# A nanobody against the strands of a CENP-V/GFA domain

How does a binder grip a surface where charged and greasy side chains sit next to each other? Covering a nonpolar group releases ordered water, while covering a charge takes away water that something must replace. Our target, a CENP-V/GFA domain-containing protein from Sphingomonadaceae, poses this problem across its exposed strands and the loops beside them.

Here is the target: MAHWEGSCHCGSVTMRYDSDLPLTLRACQCSFCRKHGSTNASDPDGQLAIRSDLTLLRYRFGLGITDFLICPNCGVYVAAVMEGEKGLIGTANMNCFDVGSVEVSPIDYAGENAGDRTSRREDHWTPTTLVEA

And here is the starting nanobody: QVQLVESGGGLVQAGGSLRLSCAASGFTISTYMMWWYRQAPGKEREWVAAISSSGSSAWYADSVKGRFTISRDNAKNTVYLQMNSLKPEDTAVYYCNVLILIKKYKAEEYWGQGTQVTVSA

This is the structural model for those sequences.
């Protein structure tokens, strides 16, 4: 299984993403993601590990089902997580990773209700482990 | 079984240098990031440095930047911490650490037993 390593700017938050899928990036067009210029990848059969030596800032908006994780020291948005049926699921901000030149597809989920969003993420987001101080 | 064993600590005067080693066994460090932490008596354990699996990137706590250097030798399955310009405030037990993915939804931290560094005025 291939792996990628990522971090916030200061190194207090680090991530590892393991996947056998070709790396393709989604650029969510919601206001939060556009303001960050973030891109995301995920794999429901992969693994995402997020480690923080600080208590993460957790931002919620909209439907209120997702924690957007931000380094409290350097302010970098690192990943979004939510509780899934079998455990935590997430998607990393791949701008935090050295991924080279990769195709980016704009994606717009406007109008999606909480049930549909949860079901979609169960099918697409990555089994996640968060180790936080 | 995963083990991390630190060595190289000791007593040193302020301004001196020490090099710590962390020997890993039970896994291969080449695909894992590695960390150093320290804990002074009566204080919480604090992060010191981290290094990417290849060694191409390293990060440091502000308190040690410019004085400490983390490195790795993947062929020897070992991580190092070079500590220069030591201060009494650097007195602590130093630990190396790794986070290993066990399976979906589970990662485990492993810690060494630590090595004591004492910096006298």

All the structures and outcomes we discuss are model predictions, and none comes from an experiment. Numbering runs sequentially along each chain, without an antibody scheme.

At the outset, the nanobody's CDR1 and CDR2 lie over target His3, Glu5 and Arg16, its framework Tyr37 meets target Arg51 and Asp53, and CDR3 reaches the target's C-terminal strand. Swaps are always in the binder. Each variant is built from, and compared with, the best design so far, which we call the reference.

## CDR3 and the edge of the site

We begin with Y105W. Binder Tyr105 rests against the target's Lys86 to Ile89 stretch and Pro127, with a backbone hydrogen bond to Thr129. The swap is predicted to be tolerated, with no real gain, so the reference stands. Tryptophan keeps Lys86, Gly87 and Pro127 and hydrogen-bonds to the Leu88 backbone, but the bonds from binder positions 105 and 106 to Thr129 disappear. Gains and losses plausibly cancel.

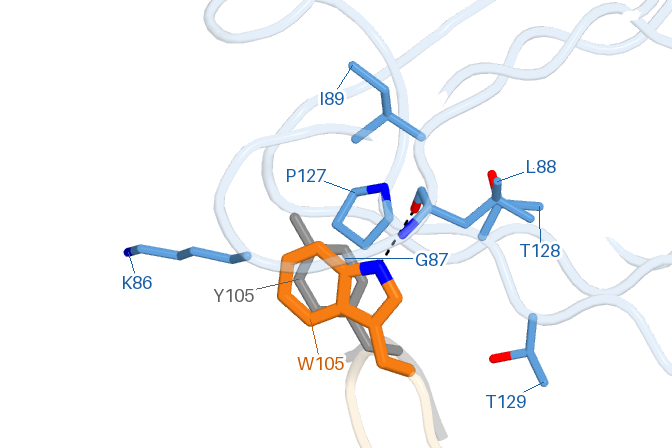
Y105W beside target Lys86, Leu88, Pro127 and Thr129, with the old side chain in gray, the new one in orange and target residues in blue. Here and below, any dashes link polar atoms that lie close in one sampled model; the text follows the consensus of the predictions, so the two can differ.

Next comes L101Y, at a leucine that lies against target Arg16, Asp18 and Gln47. This variant is predicted to bind worse. Yet tyrosine keeps those neighbors and adds hydrogen bonds to Asp18 and to the backbone of Arg16 and Ala49. The contacts don't explain the loss, though the new bonds may fail to repay the water they displace.

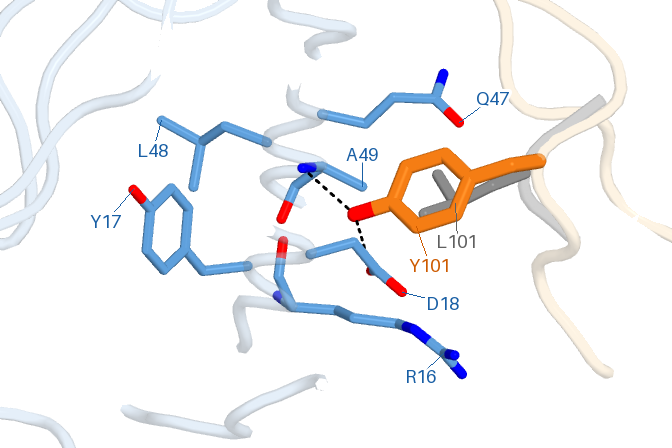
L101Y among target Arg16, Asp18, Gln47 and Ala49.

Now take V98I, K103D and A107L together. Binder Val98 only grazes target Arg51, Lys103 grazes Gln47, and Ala107 sits on Thr129, bonded to it through the backbone. The combination is computed to be unfavorable. Ile98 makes no lasting contact, Asp103 stays peripheral, and Leu107 reaches target Ala49, but positions 106 and 107 both lose their bonds to Thr129. A bulkier residue may push the loop off that strand, although we cannot separate the three swaps.

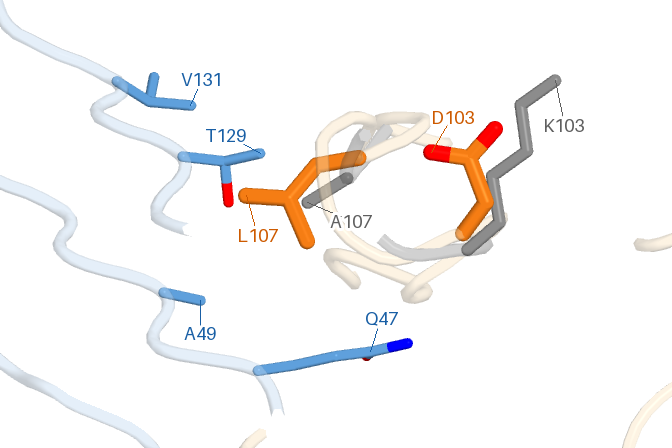
A107L and K103D near target Gln47, Ala49, Thr129 and Val131.

## The region around target Arg51

Consider W35H, W59Q and K106T. Binder Trp35 leans on target Arg51, Trp59 covers Ser7 and Gly11, and the Lys106 backbone bonds to Thr129. The variant is predicted to bind far worse, and the model finds no reliable placement for it. Replacing two broad rings with smaller polar groups probably removes much of the fit, but no single swap is isolated.

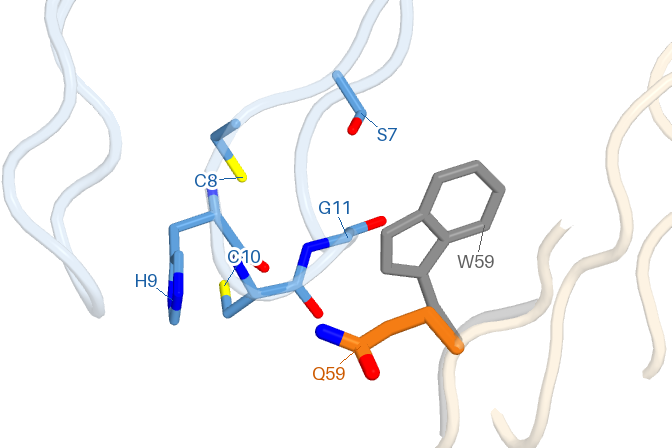
W59Q overlaid on the reference complex, beside target Ser7 to Gly11.

E109D shortens a side chain by one methylene. Binder Glu109 forms a salt bridge with target Arg51 and also touches Val131. This small change is predicted to be severely damaging. Aspartate keeps the salt bridge but loses Val131, and elsewhere binder Leu101 leaves target Arg16. We can infer that charge pairing is not enough here, and that reaching the nonpolar valine matters.

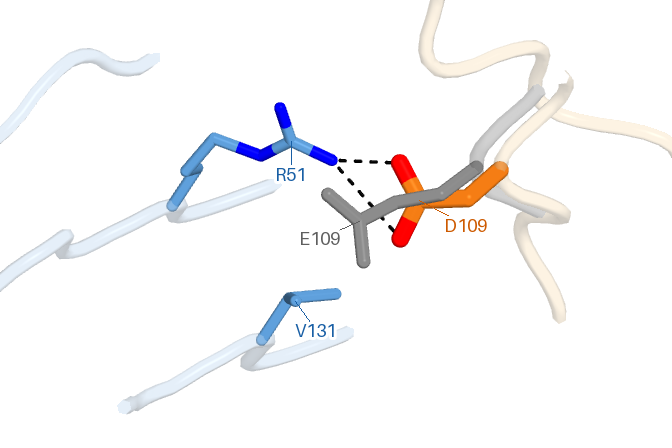
E109D with target Arg51 and Val131.

Then we have L99E with Y105E. Binder Leu99 lies between target Arg51 and Val131, while Tyr105 covers the Lys86 loop and Pro127. The pair is computed to be strongly unfavorable, leaving no trustworthy complex to inspect. Each glutamate has a positive target residue nearby, but the likely cost is putting water-loving carboxylates where nonpolar surfaces used to meet.

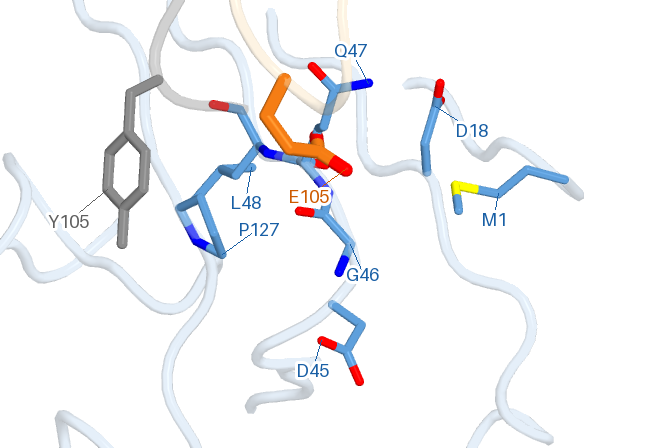
Y105E overlaid on the reference complex, near target Asp45, Gln47 and Pro127.

Another variant combines W35D, S52R and Y105L. The binder's Trp35 rests on target Arg51, Ser52 brushes Glu5, and Tyr105 spans Lys86 and Pro127. Predicted binding is much worse, and the binding geometry is uncertain. On paper, the new aspartate and arginine complement their target neighbors. Losing two aromatic rings may outweigh that, or the long arginine may simply not fit.

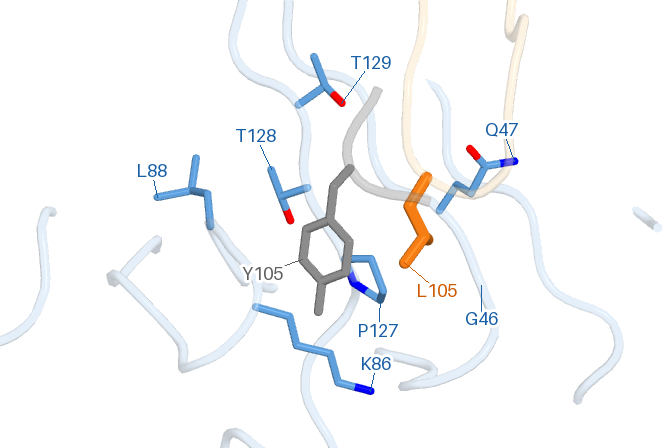
Y105L overlaid on the reference complex, near target Lys86, Leu88 and Pro127.

## CDR2 and target Glu5

M33L and S53T are both conservative swaps. Binder Met33 lies across target Glu5 and Thr14, and Ser53 hydrogen-bonds to Glu5 through both backbone and side chain. Together they are predicted to be very damaging, and no dependable arrangement emerges. Both introduce branching, so perhaps this corner needs slim side chains, though either swap could be responsible.

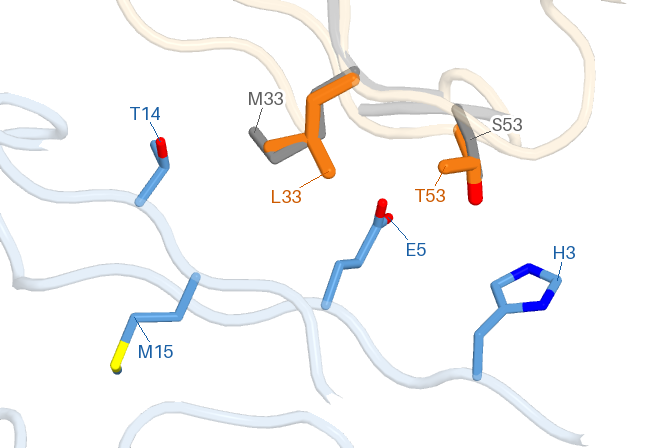
M33L and S53T near target His3, Glu5 and Thr14.

We turn to S53R, Y105I and K106N. These replace the serine bonded to target Glu5, the tyrosine on the Lys86 loop, and the lysine whose backbone bonds to Thr129. The set is predicted to be tolerated, about level with the reference, which we keep. However, the nanobody now docks differently. Its Arg53 skims target Gln47 and Pro127, Ile105 skims Glu83, Leu88 and Leu130, and Asn106 just reaches Leu130. Such light contacts don't explain the tie, and it tells us little about how these swaps suit the original arrangement.

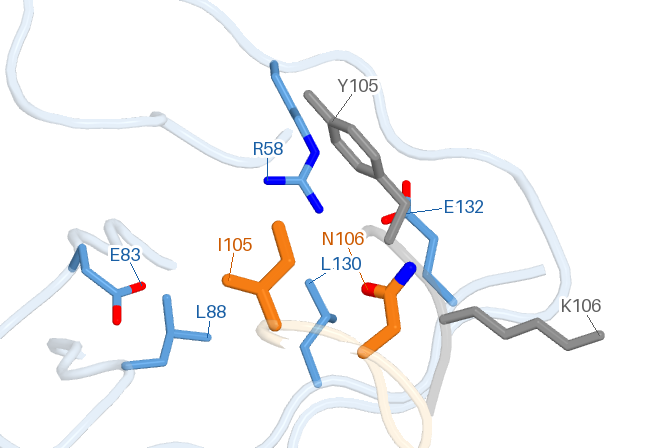
Y105I and K106N near target Glu83, Leu88 and Leu130, with the old binder overlaid on the variant's position.

S53R appears again, with S52G and E109D. Binder Ser52 and Ser53 both face target Glu5, the first only lightly, and Glu109 touches Arg51 and Val131. This variant is predicted to bind far worse, with no credible docking. E109D was already costly alone and could account for that, so the CDR2 swaps remain hard to judge.

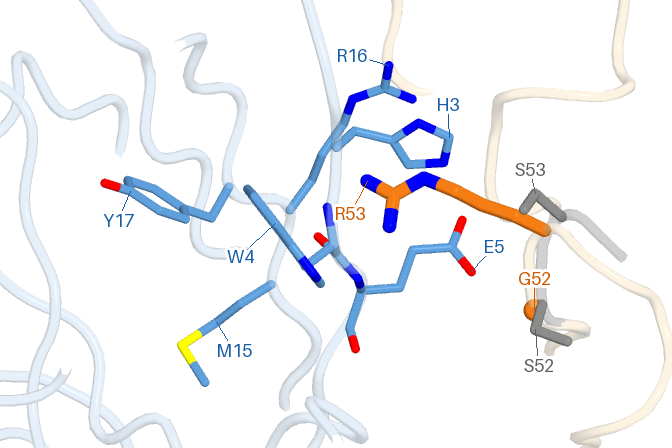
S53R and S52G overlaid on the reference complex, near target His3, Glu5 and Arg16.

Now S52T stands alone, at the serine that brushes target Glu5. It is predicted to be advantageous and becomes the new reference. Threonine touches Glu5 just as lightly, so the contacts offer no explanation. Its extra methyl might steady CDR2, but that is conjecture.

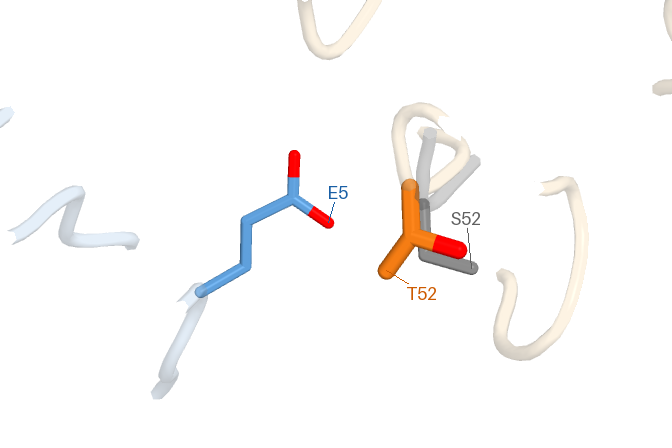
S52T next to target Glu5.

## CDR3 and the target's C-terminal strand

With Thr52 in place, we pair Y105W with E109I. Binder Tyr105 here touches target Lys86, Gly87, Leu88 and Pro127, and Glu109 still has its Arg51 salt bridge and Val131 contact. The pair is predicted to bind better, and we carry both swaps forward.

Trp105 again bonds to the target's Leu88 backbone. Ile109 gives up the salt bridge and lies against Arg51, Val131 and Ala133. Elsewhere, binder Trp35 gains target Thr14, while Lys104 loses its bonds to Pro44 and Asp45. Y105W was neutral earlier, which points toward isoleucine, though it is never tested alone. That reading fits the aspartate result: position 109 seems to profit more from nonpolar coverage than from charge.

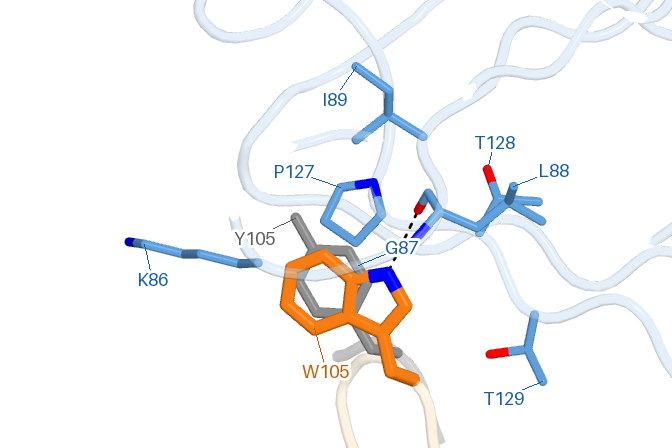
Y105W beside target Lys86, Gly87, Leu88 and Pro127.

## The His3 and Arg16 side of the site

The next variant carries T31I, A58T and I102L. Binder Thr31 sits against target His3, with its backbone bonded to Arg16, while Ala58 and Ile102 have no persistent target partner. The trio is computed to be favorable and becomes the reference. Ile31 keeps the same contacts, Thr58 and Leu102 remain uninvolved, and binder Lys104 regains its salt bridge with target Asp45. Isoleucine may cover the histidine ring better, but the other swaps could be shaping their loops, so the credit stays shared.

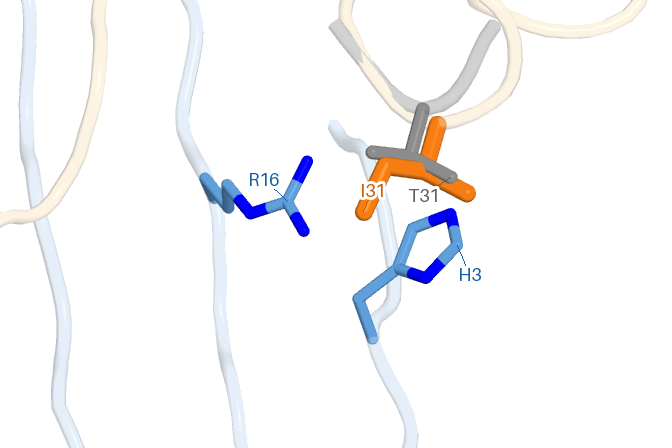
T31I with target His3 and Arg16.

Now take S53L with L101Y. Binder Ser53 holds target Glu5, and Leu101 nestles among Arg16, Asp18, Gln47 and Ala49. The result is predicted to be highly damaging, and the model cannot settle on a complex. Tyrosine was already unfavorable here, and removing the hydroxyl that bonds to Glu5 probably adds to the cost.

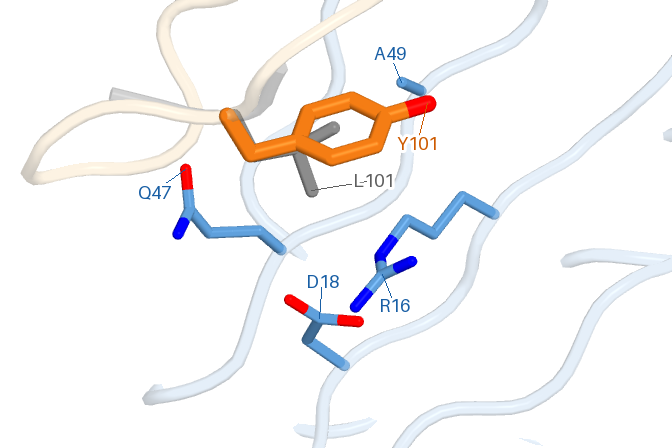
L101Y overlaid on the reference complex, among target Arg16, Asp18, Gln47 and Ala49.

I31R and N97R each introduce an arginine. Binder Ile31 touches target His3 and bonds to Arg16 through its backbone, while Asn97 hydrogen-bonds to Arg51. Predicted binding falls sharply, with no well-defined placement. Both new positive charges would sit near target arginines, so repulsion and crowding are reasonable suspects.

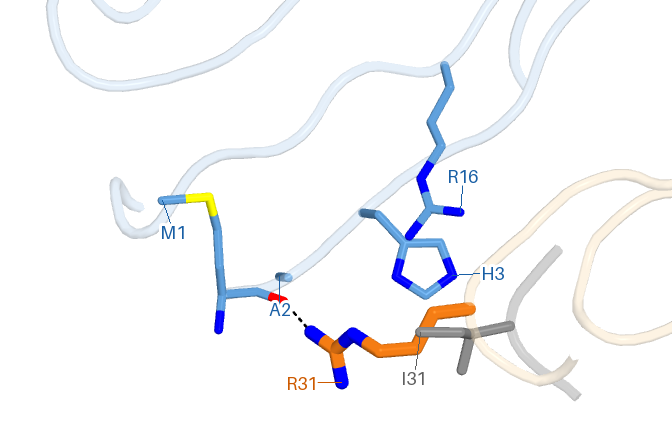
I31R near target His3 and Arg16.

Consider also I31K, W105Y and I109D. Binder Ile31 covers target His3, Trp105 lies on the Lys86 loop and Pro127, and Ile109 touches Arg51, Val131 and Ala133. The combination is computed to be strongly unfavorable. Lys31 keeps the backbone bond but loses His3, and Tyr105 returns to its earlier neighbors. Asp109 forms a salt bridge with Arg51 while abandoning Val131 and Ala133. This echoes E109D and suggests that lost nonpolar contact is again costly, though the lysine may contribute.

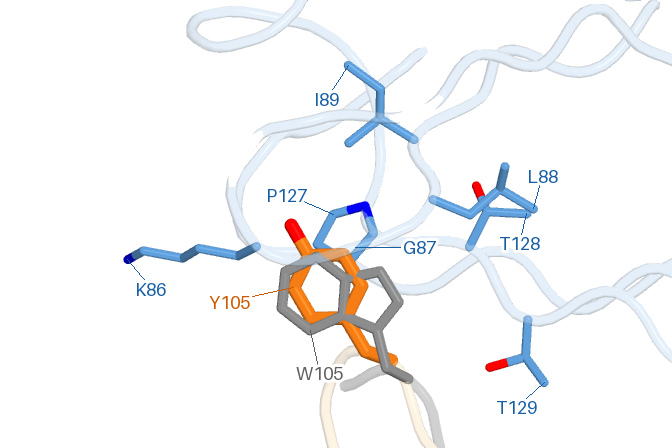
W105Y beside target Lys86, Gly87, Leu88 and Pro127.

## The assembled interface

The best design overall carries T31I, S52T, A58T, I102L, Y105W and E109I. It is predicted to bind far better than the starting nanobody, and its interface is modelled with confidence.

Its sequence is: QVQLVESGGGLVQAGGSLRLSCAASGFTISIYMMWWYRQAPGKEREWVAAITSSGSSTWYADSVKGRFTISRDNAKNTVYLQMNSLKPEDTAVYYCNVLILLKKWKAEIYWGQGTQVTVSA

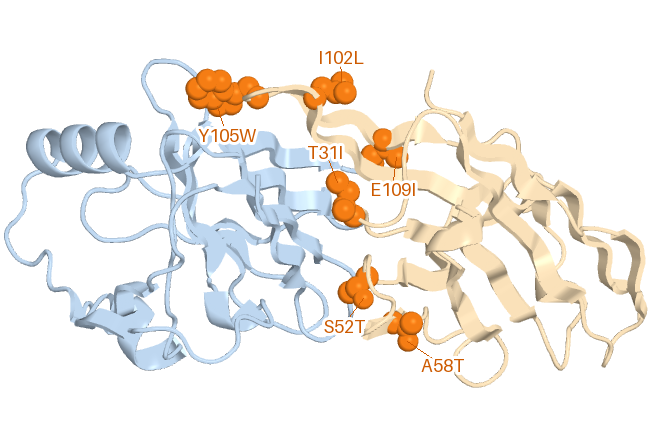
The whole final complex, with the target in pale blue, the binder in pale orange and side chains that differ from the start as orange spheres.

## What this target wants

Around target Arg51, the predictions favor nonpolar coverage alongside neutral hydrogen-bonding partners. Binder Trp35, Leu99 and Ile109 supply the first, with the latter two reaching target Val131, and Tyr37 and Asn97 supply the second.

Near target Glu5, they favor the binder's slender Met33, the small hydroxyl of Ser53 and threonine at 52, with Trp59 covering target Ser7 and Gly11. Binder Ile31 suits target His3, and leucine at 101 fares better than tyrosine beside Arg16. At the rim, either tyrosine or tryptophan at 105 covers the target's Lys86 loop and Pro127, while binder Lys104 pairs with target Asp45.

The predictions argue most directly against aspartate at 109 and tyrosine at 101. On weaker evidence from combined swaps, they also discourage stripping out the tryptophans, placing an acid at 99, or adding positive charge at 31 or 97. At this site, a modelled salt bridge or extra hydrogen bond is no guarantee of a better design.